# A nanobody against a DUF3617 domain-containing protein

This site on a DUF3617 domain-containing protein from Paracoccaceae poses a mixed chemical problem. Its strands and loops present aromatic rings, acidic side chains and an arginine, so a binder must cover hydrophobic surface while giving the nearby polar groups suitable partners. All structures and binding effects described here come from computation, not experiment.

Target sequence: MRAALILTLALMASGASAQSLYDGTWTYLDASSCRPGSDAVIRVTGSEIRYYESLCRLSNPVPVRDMGATLYDAECAGEGDTWQHRLMLMRTEEGQLLQLTPGRAQLLNACPADSPAEAPGK

Starting nanobody: QVQLQESGGGLVQAGGSLRLSCTASGRTFSLLSVGWFRQAPGKEREFVATVNLLFDKTDYADSVKGRFTISRDNAKNTVYLQMNSLKPEDTAVYYCAATYAIGSRRASRYRYWGQGTQVTVSS

The predicted pose of the binder on its target:
């Protein structure tokens, strides 16, 4: 008796409610491109990135100390094919998302955060 | 914000080879896809090849697979289309196209276009 059930949500400290620092709807262009069906818009949700007509699942996160960045393995599918890739995400102080792959980088702008569940701009 | 310039077109005999170049200038750092399309007189524009610059994935139309190769030189902001074993039906204006999104076989997905370069394959 008196065994307090201390459910330590240590997993939750980094995951449950602040699932990913990178979660959001992002655009390779400006905010006007945050329209439904836009091919410039991606969505990051937890361990997934939804590109236009492609989906990548992220695994094996490696936090980069003091950089606000995380390196992942990405397993991707789209247009009837699958592939694997290394991917790093970083939040900038300006509220942008930096997406890196070997030899390439893209800086994405945030879409409006208060959008309906379906898409920005509706 | 991005300008594309094709070069390398010309007249070649059937069975010959050409290499097309597409050089990008302007805000090229954010491009995700570059593709080649072609249009013969009186025909609809058709997909030839594309490269996804984020994942280094290529895709080819069935009619050119095994004969054409898309490649790139990031230091020169240039994408190439090596065309081997050319046939008279490859005669067309070839267009380079680029966009900030994951590309596809559909021309409507590409935001930026070059002016085209003529390829003529004589029998």
């Amino acid at each position: 008796m008196r065994a307090a059930l201390i459910l330590t949500l240590a997993l939750m400290a980094s995951g449950a409610s602040a699932q990913s620092l990178y979660d959001g709807t992002w655009t390779y262009l400006d905010a006007s491109s945050c329209r439904p069906g836009s091919d410039a818009v991606i969505r990051v949700t937890g361990s997934e990135i939804r590109y236009y007509e492609s989906l990548c699942r992220l695994s094996n996160p490696v936090p980069v100390r003091d950089m606000g960045a995380t390196l992942y393995d990405a397993e991707c599918a789209g247009e009837g094919d699958t592939w694997q890739h290394r991917l790093m995400l970083m939040r900038t102080e300006e509220g942008q998302l930096l997406q890196l792959t070997p030899g390439r980088a893209q800086l994405l702008n945030a879409c409006p955060a208060d959008s309906p569940a379906e898409a920005p701009g509706k | 914000q991005v300008q594309l310039q094709e070069s390398g077109g010309g007249l070649v005999q059937a069975g010959g080879s050409l290499r097309l170049s597409c050089t990008a200038s302007g805000r090229t750092f954010s491009l995700l896809s570059v593709g080649w399309f072609r249009q013969a007189p009186g025909k609809e524009r058709e997909f030839v090849a594309t490269v996804n610059l984020l994942f280094d994935k290529t895709d080819y139309a069935d009619s050119v697979k095994g004969r054409f190769t898309i490649s790139r030189d990031n230091a020169k902001n240039t994408v190439y289309l090596q065309m081997n074993s050319l046939k008279p039906e490859d005669t067309a204006v070839y267009y380079c196209a680029a966009t900030y999104a994951i590309g596809s076989r559909r021309a409507s997905r590409y935001r930026y276009w070059g002016q085209g370069t003529q390829v003529t394959v004589s029998s």

Numbering is sequential along each chain, not an antibody scheme, and every mutation is in the binder.

## CDR1 and CDR3 around the target's Y28

The first variant changes L to P at position 31 and Y to F at position 100. The leucine's backbone hydrogen-bonds to the target's R104, and the tyrosine rests against its Y28 and L29. The variant is predicted to bind better and becomes the current lead.

P31 now touches the target's Y28. F100 keeps the old contacts, extends to D39 and A40, and hydrogen-bonds to D39 through its backbone. Losing the hydroxyl may let the ring settle further in, and proline may stiffen CDR1, but neither effect is isolated.

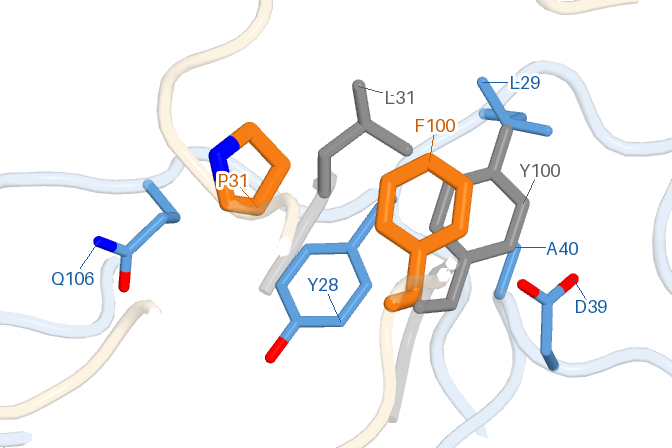
Y100F and L31P near the target's Y28, L29, D39 and A40, with old side chains gray, new ones orange and target residues blue. Dashes in these pictures mark polar contacts in a single prediction; the discussion ignores those that don't recur across predictions.

Next come P to I at position 31, which touches the target's Y28, and T to S at position 99, which hydrogen-bonds to its D39. In the model, the pair seems to hurt binding.

I31 makes a backbone hydrogen bond to the target's R104, but S99 finds no lasting partner, and the binder's F100 loses its Y28 contact and its bond to D39. The threonine methyl may help hold this stretch of CDR3 in place, though removing the proline could also be responsible.

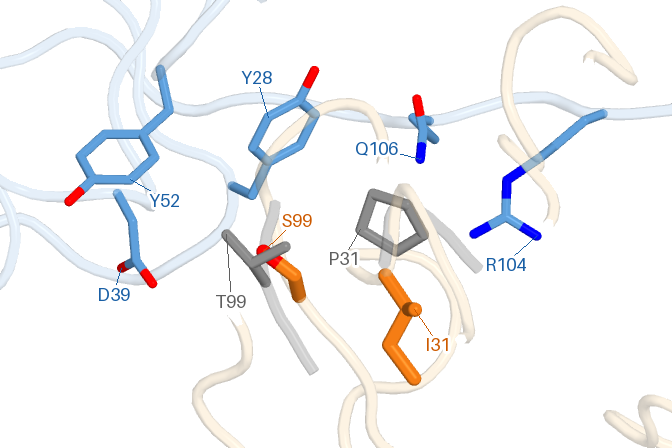
P31I and T99S with the target's Y28, D39 and R104.

## The strands beneath CDR3 and CDR2

A to L at position 101 is paired with I to L at position 102. The alanine lies against the target's Y52, and the isoleucine against its S54 and W83. Modelled with the target, this variant is seemingly a far weaker binder.

No reliable pose emerges, so there are no new contacts to read. Crowding at 101 or altered branching at 102 is a plausible cause.

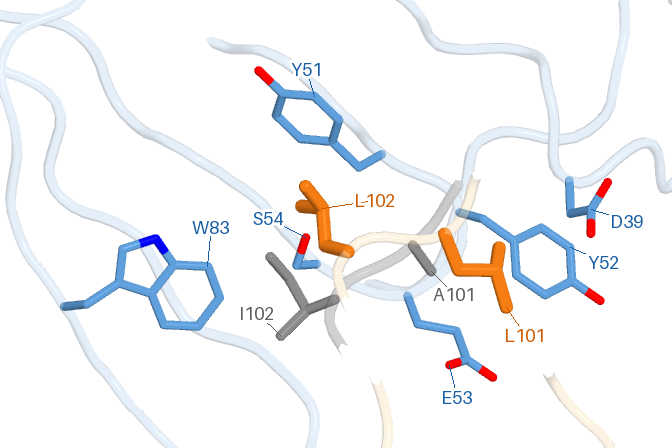
I102L and A101L beside the target's Y52, S54 and W83.

A single mutation, L to I at position 54, replaces a CDR2 residue that touches the target's T101. Against the current lead, it is predicted to win on binding, and it is carried forward.

I54 sits against the target's H85, while the backbones of the binder's S30 and P31 gain hydrogen bonds to R104. Since size and hydrophobicity are unchanged, shape probably matters: branching closer to the backbone may seat CDR2 and neighboring CDR1 better.

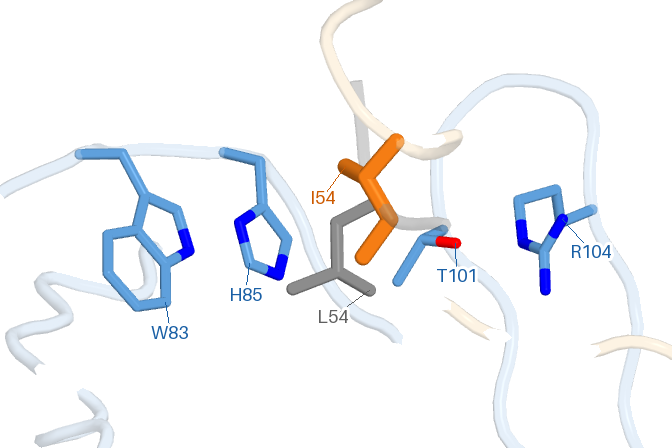
L54I among the target's W83, H85, T101 and R104.

K to R at position 57 alters a residue salt-bridged to the target's D81. The computed complex is likely no tighter or looser than the current lead's, so lysine stays.

Arginine forms the same salt bridge, suggesting that either positive group serves.

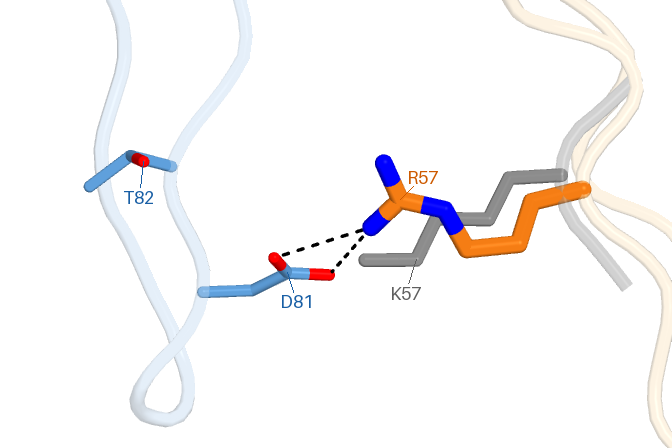
K57R near the target's D81 and T82.

## CDR3 along the acidic loops

F to V at position 100 comes with Y to N at position 112. The phenylalanine spans the target's Y28, L29, D39 and A40. The tyrosine touches L29 and D39 and hydrogen-bonds to the latter. The predicted effect is severely detrimental.

The model cannot place this binder with confidence. Both mutations remove rings from the same patch, probably leaving too little surface to cover it.

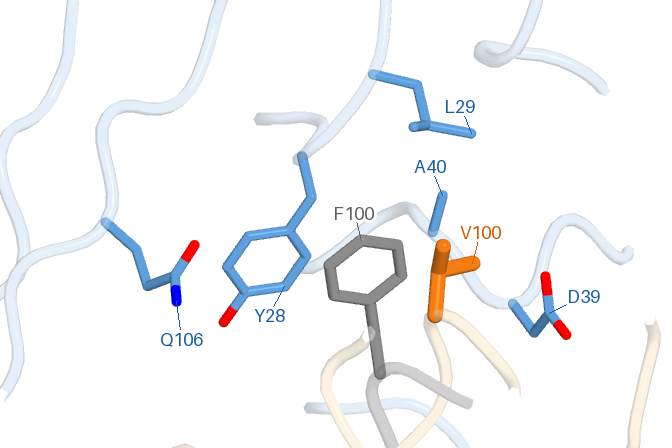
F100V with the target's Y28, L29, D39 and A40.

R to H at position 109 replaces an arginine that lies against the target's E53 and E79 and forms salt bridges with them. This variant is predicted to bind worse.

Histidine, shorter and mostly neutral, manages only a hydrogen bond to E79. CDR1 contacts also rearrange, and the binder's I54 leaves the target's H85. In this lead, the lost charge pairing apparently goes uncompensated.

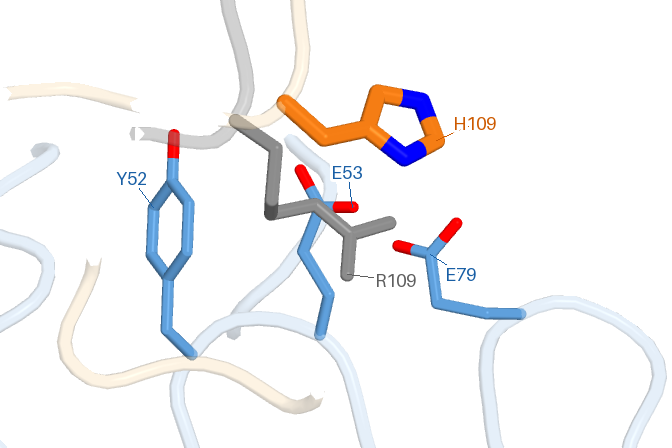
R109H near the target's Y52, E53 and E79.

## CDR1 at the strand edge, and CDR3 opposite

F to N at position 29 is combined with L to N at position 32. The phenylalanine has no consistent target contact, and the leucine only grazes the target's R104. The pair seems to help predicted binding, and this variant takes over as the current lead.

N29 hydrogen-bonds to the backbone of the target's Y28 and L107 and nestles against Y28 and Q106. N32 hydrogen-bonds to Y28, R104 and Q106. Small amides can both donate and accept hydrogen bonds, which probably suits this polar edge better than the largely idle hydrophobic groups did. Their separate contributions are unknown.

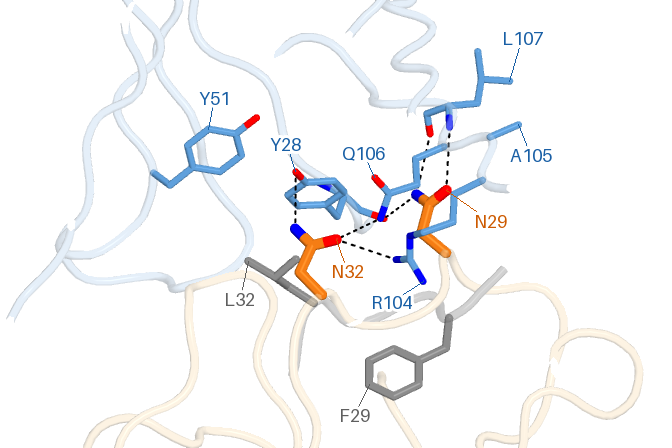
F29N and L32N with the target's Y28, R104, Q106 and L107.

The following variant has N to Y at position 29, where the amide bonds to the target's backbone, and A to Y at position 101, which touches the target's Y52. As modelled, it appears to be a much weaker binder.

Y29 makes no stable contact. Y101 reaches the target's Y52, E53 and E79 and hydrogen-bonds to E79, but the binder's R106 loses its salt bridge there. The new contacts apparently cannot repay the lost polar ones.

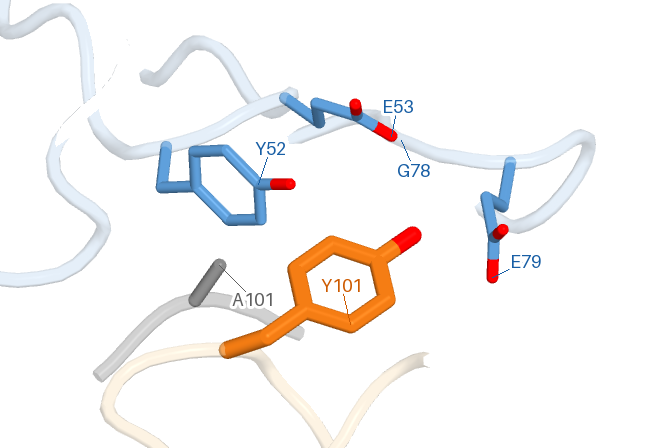
A101Y against the target's Y52, E53 and E79.

R to H at position 109 returns, now with the CDR1 asparagines present. Here the arginine touches the target's Y52 and E53 and pairs with E53 and E79. The prediction is a likely tie with the current lead, which stays unchanged.

This time histidine lies against Y52 and E53, and the binder's R111 picks up the target's L29. That packing may offset the missing salt bridges, so the cost of this mutation seems to depend on its surroundings.

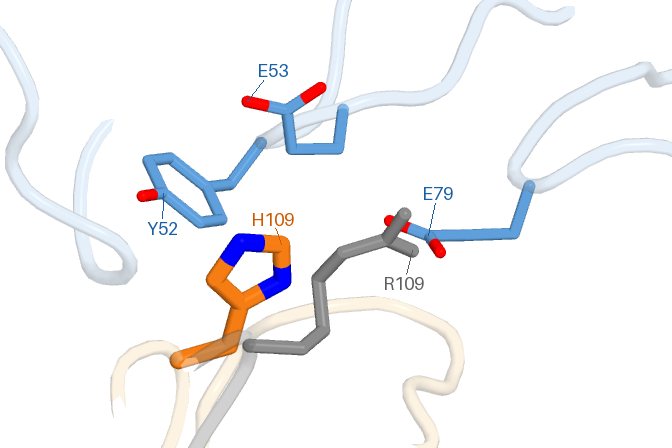
R109H beside the target's Y52, E53 and E79.

## The patch around the target's Y28, L29 and D39

N to W at position 29 accompanies F to W at position 100. The asparagine bonds to the backbone of the target's Y28 and L107, and the phenylalanine covers Y28, L29, D39 and A40. The modelled complex is likely far looser than the current lead's.

W100 retains the phenylalanine's contacts, whereas W29 has no lasting ones. Suspicion therefore falls on position 29, although a cost from the larger ring at 100 cannot be excluded.

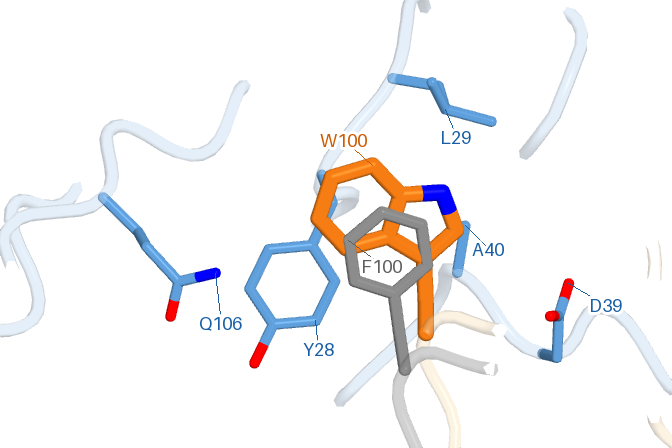
W100, from the F100W mutation, with the target's Y28, L29, D39 and A40.

Another variant puts F to I at position 100, on that same patch, alongside R to Y at position 109, which is salt-bridged to the target's E53 and E79. The computed verdict is strongly unfavorable.

I100 touches the same residues but lacks the backbone bond to D39, while Y109 contacts and hydrogen-bonds to E53 alone. The pose shifts, and the binder's N29 and N32 lose part of their hold on the target. Either mutation could drive that movement.

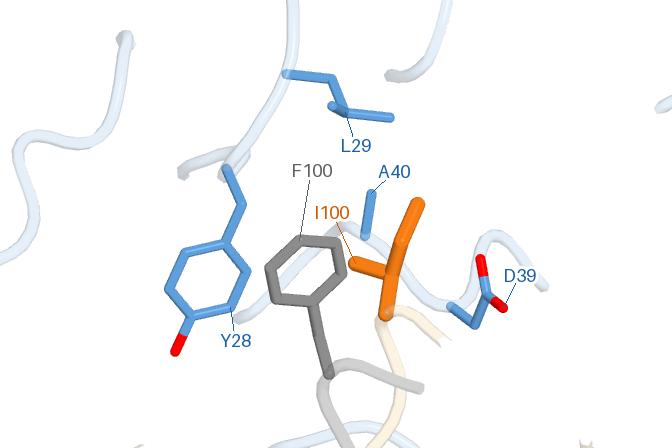
F100I near the target's Y28, L29, D39 and A40.

## The W83 face and the glutamate pair

F to I at position 55 replaces a ring resting on the target's W83. This variant is predicted to bind better and becomes the current lead.

I55 keeps W83 and also touches H85. A compact, branched side chain may fit between these target rings more easily than another ring does.

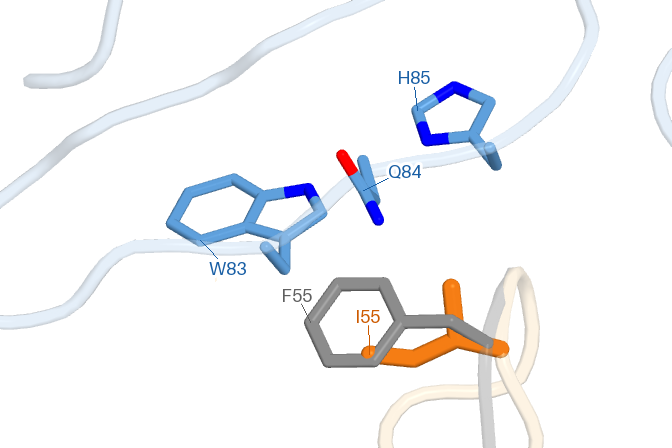
F55I beside the target's W83, Q84 and H85.

R to T at position 105 is paired with R to H at position 109. The former arginine has no regular partner, while the latter forms salt bridges with the target's E53 and E79. Together they seem to improve binding in the model, and both are carried forward.

T105 also stays free of the target. H109 lies against Y52 and E53, and the binder's I102 and Y112 gain contacts with the target's Y51 and L29, respectively, although other packing on Y52 is lost. Histidine alone gave no predicted gain in earlier leads, so threonine or the changed background may matter. The contacts do not settle it.

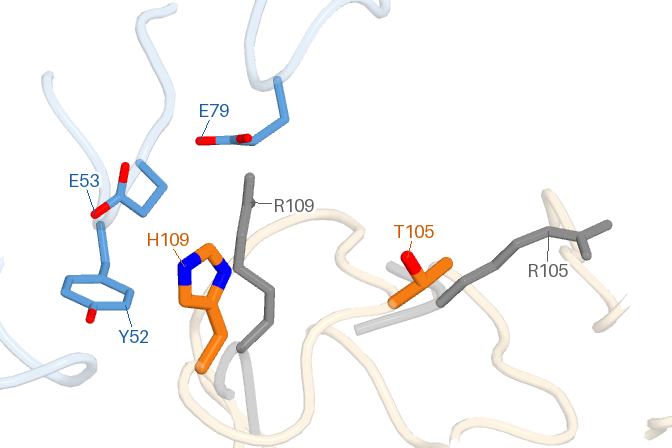
R109H and R105T with the target's Y52, E53 and E79.

## The flanks of the target's L29

N to I at position 29 is combined with Y to G at position 112. The asparagine bonds to the target's backbone, and the tyrosine touches its L29 and hydrogen-bonds to D39. In the modelled complex, this variant looks a far weaker binder.

I29 merely touches the target's L29, G112 makes no lasting contact, and the binder's N32 loses its bond to R104. Neither new side chain can hydrogen-bond, and glycine may also loosen CDR3.

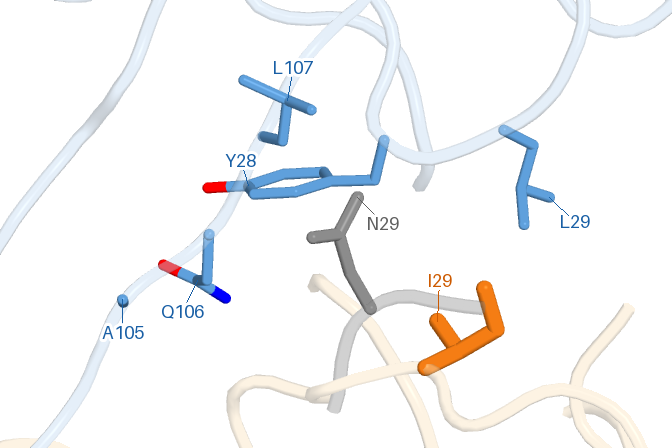
N29I among the target's Y28, L29, Q106 and L107.

## The resulting design

The best design carries F29N, L31P, L32N, L54I, F55I, Y100F, R105T and R109H. It is predicted to bind far better than the starting nanobody, with a confidently modelled interface.

Final sequence: QVQLQESGGGLVQAGGSLRLSCTASGRTNSPNSVGWFRQAPGKEREFVATVNLIIDKTDYADSVKGRFTISRDNAKNTVYLQMNSLKPEDTAVYYCAATFAIGSTRASHYRYWGQGTQVTVSS

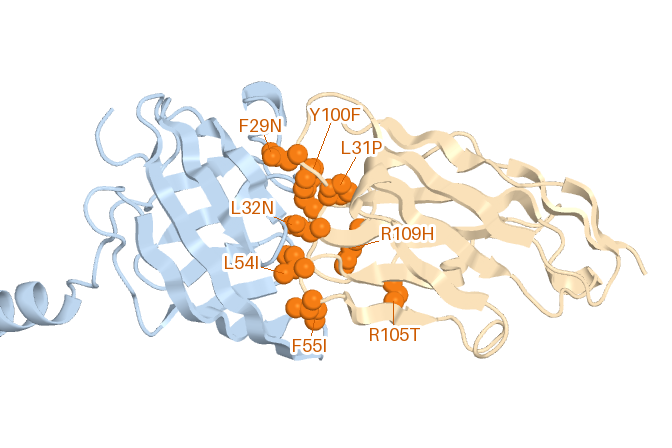
The final complex, with the target pale blue, the binder pale orange and side chains that differ from the start as orange spheres.

## What this target wants

The predictions favor small amides at binder positions 29 and 32, hydrogen-bonding to the target's Y28 and its R104 to L107 strand, with proline at 31. They favor binder F100 and Y112 over the target's L29 and D39, with T99 bonding to D39. Isoleucines at binder positions 54 and 55 suit the H85 and W83 face, while I102 covers Y51 and W83.

Positive charges at binder positions 57 and 106 meet the target's D81 and E79, and either lysine or arginine serves at 57. Position 109 depends on context, with histidine appearing tolerable when it lies against the target's Y52 and E53.

The predictions argue against large or hydrophobic replacements for the binder's N29, enlarging A101, and removing the rings at 100 or 112. Each of these was tested only alongside another mutation, so the individual warnings remain inferences.